Client: A methionine sits amid the charged side chains of a helical site on my target, an outer membrane protein from Fusobacterium.

The target sequence is: MKKLLVYIVFVLSSFVMFGESEFGIIQDGELRRVGVSEANLRQAKAVINKAETTYKMLVLERREIELKINKLMMENPAKNLSTLDTLFDRIGVIEAKILKDKVRSQIEMQKYISQDQYVQARELSIQRLNKRK

My starting nanobody is: QVQLQESGGGLVQPGGSLRLSCIASGRTFILSATGWFRQVPGKERTFVSGIVFLEGTTYYVNSVKGRFTISRDRAKNTVYLQMNSLKPEDTAVYYCAALDKKTYTLYWGQGTQVTVSS

Backbone model:
């Protein structure tokens, strides 16, 4: 369970973080040290890129719906209730899709980087960042 | 099912302009969020610009702001990317992507080549 949450956070962090690799704080060299092949590294990056492109589009759609909800709430929620309910349902579908995609991406990533490899590589990256301080 | 067709790519000199089009075909289809991505060989596909059909809000990466303009024609179910002041760094295959309004499945076009060189 903790390892699953780490992978999900890792994928999303790569999407929104600057100056980091596709794997968050973990560098390619750290993955190589724990036994990830070049072929598997390329495949893992492709999985992350596909997940990030889909997530970006879903987040844009969700933000637009949230802006419209805010407008209707400021106008008159009682008169807009039917429209608000439709928009709430649409957000529900988007959130479910985001969660489903996270799990599927995690499963696909495990074909290329095992959970043990990921944990070991993350430990190397934490040690590296601690030495800089 | 849903087909996205890009067009408008080509060879252009630096400083030139191109207009890309992305048309959804095959069925009556109301696009949700639609965007343009680009890919240089050997690198990951990256976001360029997006438009959300609900309110028409537009999004751009910093490297194209002020040079590229995304727009839509609701009647034609078409999204455009006007690319001005093109640079060699803009050379890539450009892909259109769109979310299905009901399922939020992401569909991709086949890509169109944009080459900016002297």
């Amino acid at each position: 369970m903790k390892k699953l949450l780490v992978y999900i956070v890792f994928v999303l962090s790569s999407f929104v973080m600057f100056g980091e690799s596709e794997f968050g704080i973990i560098q390619d060299g750290e993955l190589r040290r724990v036994g990830v092949s070049e072929a598997n590294l390329r495949q893992a990056k492709a999985v992350i890129n596909k997940a990030e492109t889909t997530y970006k589009m879903l987040v844009l759609e969700r933000r637009e719906i949230e802006l419209k909800i805010n407008k209707l709430m400021m106008e008159n929620p009682a008169k807009n209730l039917s429209t608000l309910d439709t928009l709430f349902d649409r957000i529900g579908v988007i959130e479910a899709k985001i969660l489903k995609d996270k799990v599927r991406s995690q499963i696909e990533m495990q074909k290329y980087i095992s959970q043990d490899q990921y944990v070991q590589a993350r430990e190397l990256s934490i040690q590296r960042l601690n030495k800089r301080k | 099912q849903v087909q996205l067709q890009e067009s408008g790519g080509g060879l252009v000199q630096p400083g030139g302009s191109l207009r890309l089009s992305c048309i959804a075909s095959g069925r009556t289809f109301i696009l949700s969020a639609t965007g343009w991505f680009r890919q240089v060989p050997g690198k990951e596909r990256t976001f360029v610009s997006g438009i959300v059909f609900l309110e028409g809000t537009t999004y751009y990466v910093n490297s194209v702001k002020g040079r590229f303009t995304i727009s839509r024609d609701r009647a034609k179910n078409t999204v455009y990317l006007q690319m001005n002041s093109l640079k060699p760094e803009d050379t890539a295959v450009y892909y259109c992507a769109a979310l299905d309004k009901k399922t939020y499945t992401l569909y991709w076009g086949q890509g169109t080549q944009v080459t900016v060189s002297s």

Consultant: All the structures and outcomes we discuss are computed, and none is measured. Numbering runs sequentially along each chain, without an antibody scheme. Swapped residues belong to the nanobody, and the partners they touch belong to the target.

Client: The first trial is E55L in CDR2. Glu55 forms salt bridges with Lys68 and Lys71 and lies against Glu64, another acid. What happens?

Consultant: The swap is predicted to boost binding greatly, and this design becomes the template, the best so far and the base for further swaps. Leu55 rests against Glu64, Leu67 and Lys68, with a backbone hydrogen bond to Glu64. Removing charge repulsion and adding nonpolar contact probably outweigh the lost salt bridges.

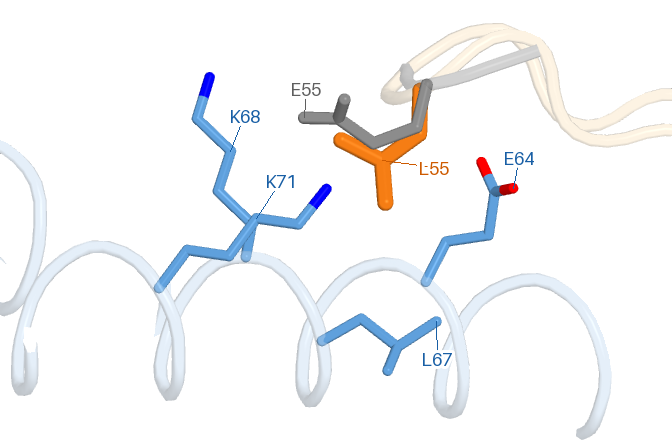
E55L is shown with the old side chain gray, the new one orange, and target Glu64, Leu67, Lys68 and Lys71 blue. The close-ups each come from a single predicted structure, whose polar contacts are dashed; some don't hold up in repeat predictions, and the text doesn't count them.

Client: What about G56F next door, where glycine only grazes Glu64?

Consultant: Predicted binding is essentially unchanged, so the template keeps glycine. The phenylalanine also just skims Glu64, apparently finding nothing to settle against.

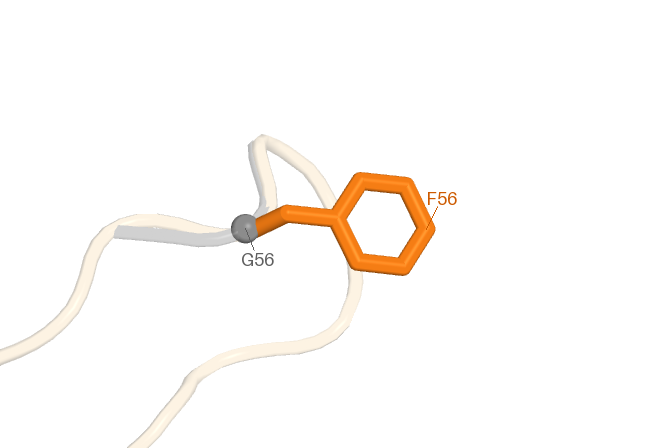
G56F is shown with no target residue near enough to draw.

Client: In CDR3, Ala97 has marginal contact with Met57. How does A97W fare?

Consultant: It is a far poorer predicted binder, with no reliable placement on the target. There may be too little room for tryptophan at the base of the loop.

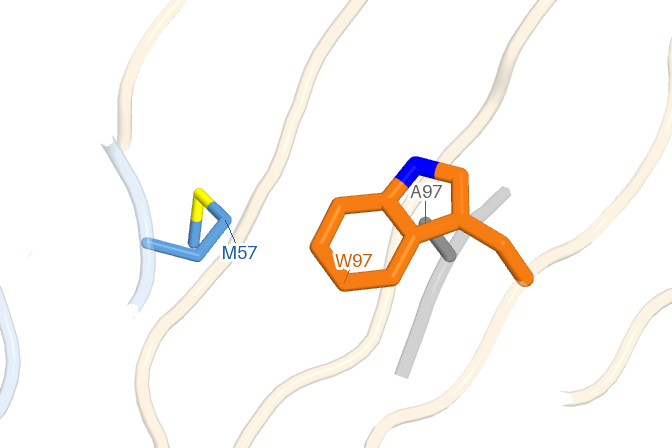
A97W is shown beside target Met57.

Client: Thr34 in CDR1 also brushes Met57. And T34K?

Consultant: Predicted binding stays about level, and the template stands. Lys34 scarcely reaches Met57, which may explain the indifference. Elsewhere, binder Leu99 gains contact with Glu61, while target Arg90 loses both a hydrogen bond to binder Tyr104 and an unfavorable approach to binder Lys101.

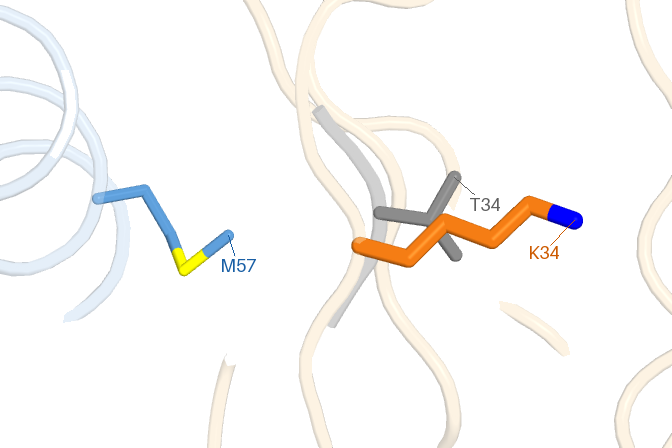
T34K is shown beside target Met57.

Client: Take L55F and Y59V in CDR2, with Y104N and L106I in CDR3. Leu55 touches Glu64, Leu67 and Lys68, Tyr59 meets Leu60, and Leu106 covers Thr54 and Met57. Tyr104 lies against Leu58, Glu61, Val93, Ile94 and Lys97 and hydrogen bonds to Arg90.

Consultant: Together they are predicted to diminish binding sharply, and no dependable complex emerges. Reshaping several contacting side chains may spoil the fit, but no single swap can be blamed.

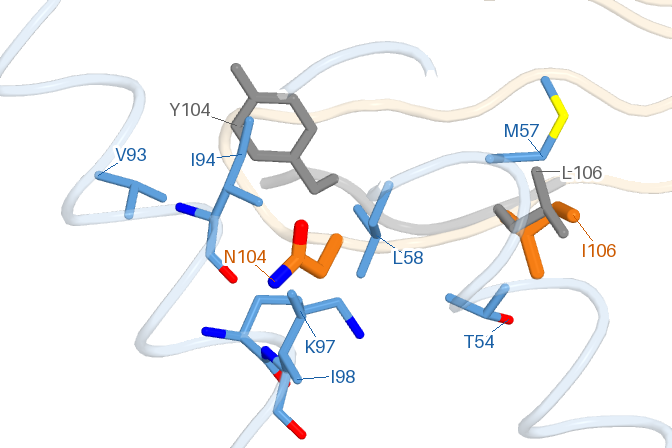
Y104N and L106I are laid onto the template's pose near target Thr54, Met57, Leu58, Val93 and Lys97.

Client: Ser32 in CDR1 hydrogen bonds to Glu61. What does S32H do?

Consultant: It gives a much poorer predicted binder, whose position on the target is uncertain. Histidine can form hydrogen bonds too, but its ring probably cannot fit where the small hydroxyl does.

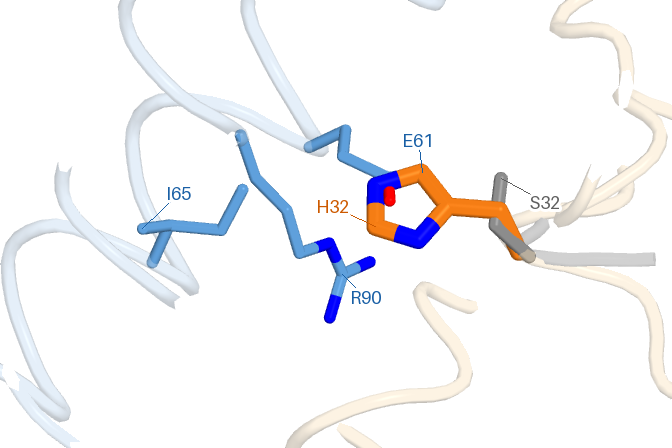
S32H is laid onto the template's pose near target Glu61, Ile65 and Arg90.

Client: And L99M in CDR3, where leucine sits against Met57 and Leu58?

Consultant: That is predicted to diminish binding. Met99 touches the same residues, so the contacts don't explain the loss. Perhaps branched leucine fits more snugly than flexible methionine.

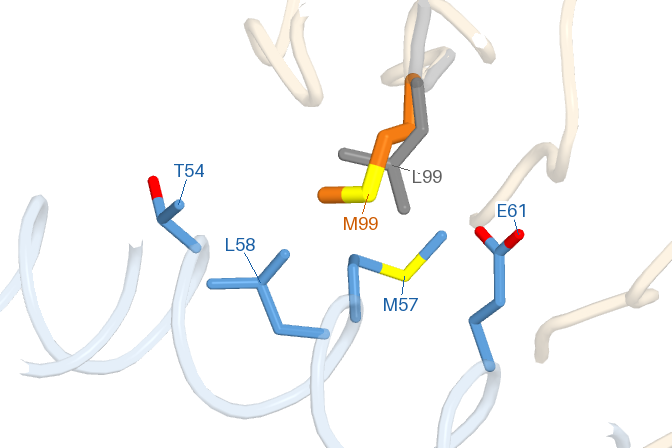
L99M is shown with target Thr54, Met57, Leu58 and Glu61.

Client: Another trial spans all three loops with T34A, G35I, L54Y and K101R. Thr34 and Gly35 graze Met57, Leu54 contacts Glu64, Ile65 and Lys68, and Lys101 is near the similarly charged Arg90.

Consultant: The result is a far poorer predicted binder. Ala34 still grazes Met57, while binder Ile35 and Ala33 now press on it and binder Phe37 loses it. Tyr54 gives up Ile65, and Arg101 lies against Arg90, still positive against positive. Framework Glu44 and Arg45 leave target Asn49, with Glu44 instead bridging to target Lys45 near Asp28. Added bulk may shift the whole nanobody, though the responsible swap is unclear.

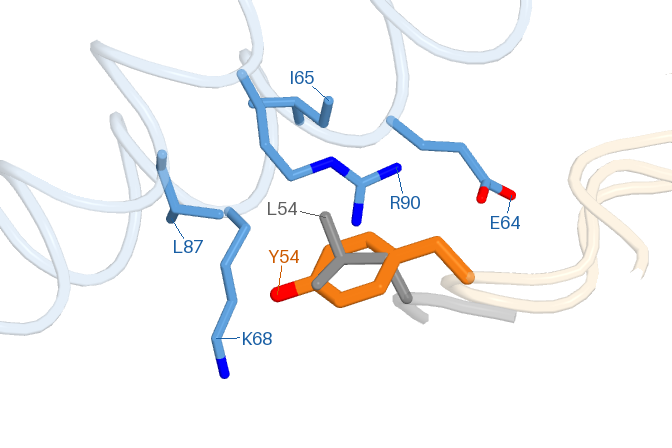
L54Y is shown with target Glu64, Ile65, Lys68, Leu87 and Arg90.

Client: How about T34I, L55W, K101L and T105I? Leu55 rests on Glu64, Leu67 and Lys68, and Lys101 is near Arg90. Thr34 skims Met57, as CDR3's Thr105 does Lys97.

Consultant: This set is predicted to diminish binding greatly and leaves no trustworthy arrangement to inspect. Tryptophan may be too large for leucine's place, but the other swaps could matter as much.

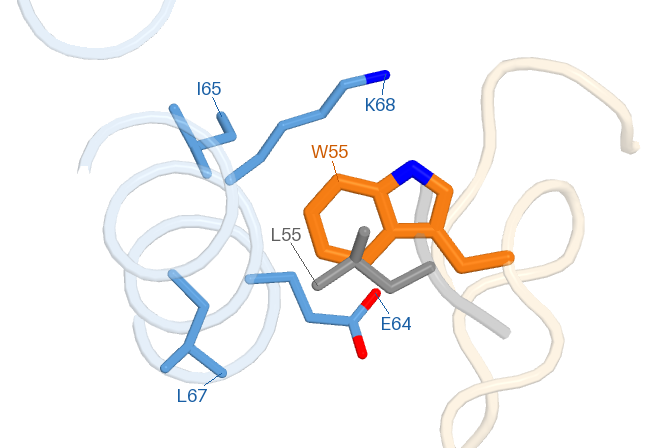
L55W is laid onto the template's pose near target Glu64, Ile65, Leu67 and Lys68.

Client: What of L106Y alone? Leu106 covers Thr54 and Met57.

Consultant: It is a much poorer predicted binder and cannot be placed with confidence. The patch beside Met57 probably suits a compact aliphatic side chain better than a long ring with a polar tip.

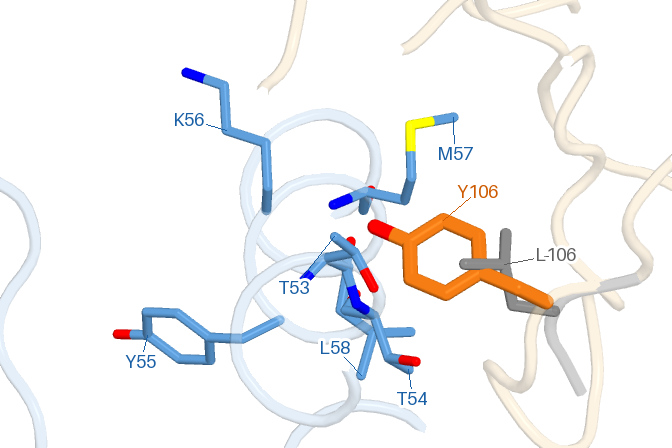
L106Y is laid onto the template's pose near target Thr53, Thr54, Met57 and Leu58.

Client: Consider T34V, G35W, V52S and Y104E. Thr34 and Gly35 brush Met57, CDR2's Val52 meets Leu60, Glu61 and Glu64, and Tyr104 spans the patch around Leu58, Glu61 and Ile94.

Consultant: These swaps are predicted to diminish binding steeply, with no convincing bound structure. Tryptophan could crowd Met57, serine offers less nonpolar surface, and glutamate could repel Glu61. The trial cannot separate those possibilities.

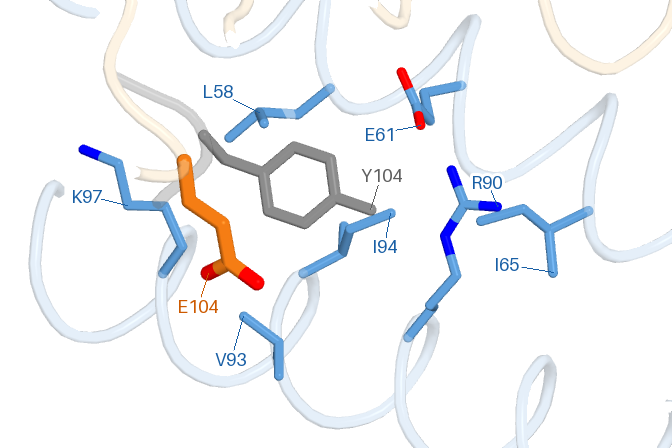
Y104E is laid onto the template's pose near target Leu58, Glu61, Arg90 and Ile94.

Client: And F53L, L55W and G56F in CDR2, plus K102R in CDR3? Phe53 and Gly56 graze Glu64, Lys102 grazes Val93, and Leu55 lies along Glu64, Leu67 and Lys68.

Consultant: That makes a far poorer predicted binder, without a reliable placement. G56F is neutral alone, which points to the other swaps or their combination. L55W recurs here, but is not isolated.

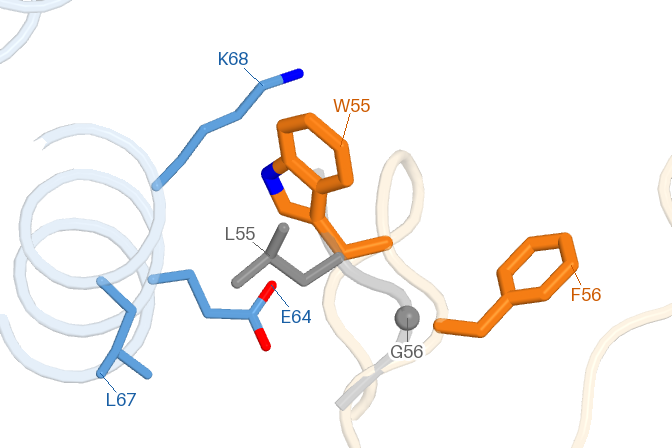
L55W and G56F are laid onto the template's pose near target Glu64, Leu67 and Lys68.

Client: Next come T57R, Y59W, K101E and Y104Q. Thr57 in CDR2 makes backbone and side-chain hydrogen bonds with Glu64, and Tyr59 touches Leu60. Lys101 is near Arg90, to which Tyr104 bonds from its patch around Leu58.

Consultant: The combination is predicted to diminish binding severely, and its contacts are too uncertain to read. The new charges look complementary to Glu64 and Arg90, but the larger CDR2 side chains might disrupt the existing hydrogen bonds.

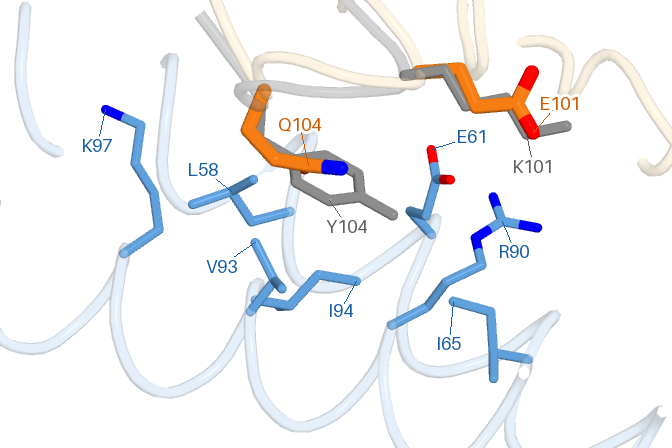
Y104Q and K101E are laid onto the template's pose near target Leu58, Glu61, Arg90 and Lys97.

Client: What about G56R, Y59G, L99M and Y104R? Gly56 skims Glu64, Tyr59 meets Leu60, Leu99 touches Met57 and Leu58, and Tyr104 reaches from Leu58 and Glu61 across to Arg90 and Lys97.

Consultant: It is a much poorer predicted binder. Arg104 forms a salt bridge with Glu61 but brings its positive charge near Arg90. Gly59 hardly reaches Leu60 or Arg63, while Arg56 and Met99 keep the old contacts. Binder Leu54 loses Glu64, Ile65 and Lys68, so a loosened CDR2 may contribute, as may L99M, which is unfavorable alone.

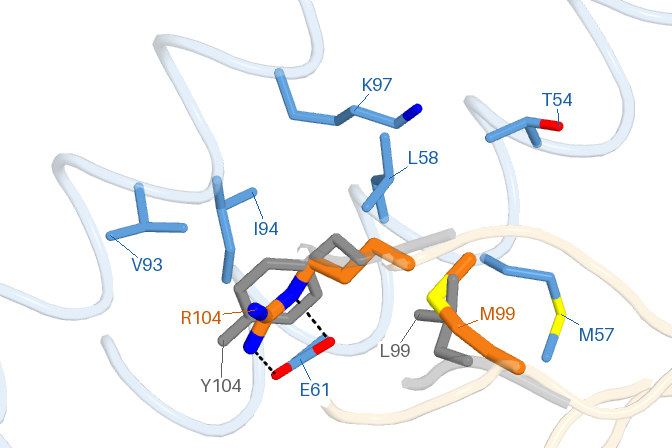
Y104R and L99M are shown with target Met57, Leu58, Glu61, Ile94 and Lys97.

Client: How do S32T, T57N, Y104A and T105S fare? Ser32 hydrogen bonds to Glu61, and Thr57 to Glu64. Tyr104 covers its broad patch and bonds to Arg90, while Thr105 brushes Lys97.

Consultant: They are predicted to boost binding, and all four enter the template. Thr32 sits against Glu61 and hydrogen bonds to both it and Arg90. Asn57 keeps the bonds to Glu64 and adds close contact. Ala104 touches only Lys97, which Ser105 grazes.

Binder Leu54 now reaches Leu87, binder Asp100 and Lys101 make backbone hydrogen bonds to Arg90, and Lys101's charge no longer sits close to it. Removing the tyrosine ring may let the loops settle around Arg90, but the credit belongs to the set.

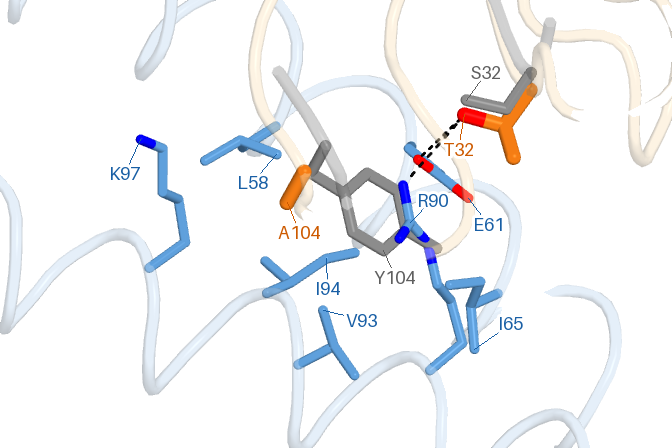
Y104A and S32T are shown with target Leu58, Glu61, Arg90 and Lys97.

Client: Which design is best overall?

Consultant: The one carrying E55L, S32T, T57N, Y104A and T105S. It is a far better predicted binder than the start, with a confidently modelled interface.

Its sequence is: QVQLQESGGGLVQPGGSLRLSCIASGRTFILTATGWFRQVPGKERTFVSGIVFLLGNTYYVNSVKGRFTISRDRAKNTVYLQMNSLKPEDTAVYYCAALDKKTASLYWGQGTQVTVSS

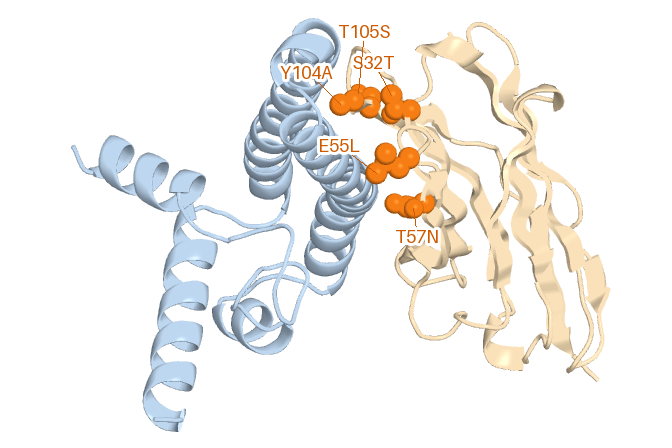
The final complex is shown with the target pale blue, the binder pale orange, and side chains that differ from the start as orange spheres.

Client: So what does this target want from a binder?

Consultant: The predictions favor a close-fitting nonpolar cover over target Thr53, Met57, Leu58 and Leu60. The binder supplies it through Phe37, Phe47, Val52, Tyr59 and Trp108, with leucine preferred over methionine at 99 and over tyrosine at 106. Leucines at binder positions 54 and 55 suit the stretch from target Glu64 to Lys68, and replacing the acid at 55 is the clearest single gain.

They also favor compact hydrogen-bonding groups: binder Thr32 for Glu61 and Arg90, Asn57 for Glu64, and the CDR3 backbone for Arg90. Position 104 can be small, at least with its accompanying swaps, while 34 and 56 each tolerate a swap without benefit. They argue against bulky rings at binder positions 32, 97 and 106 and, less certainly, against extra bulk at 35 and 55.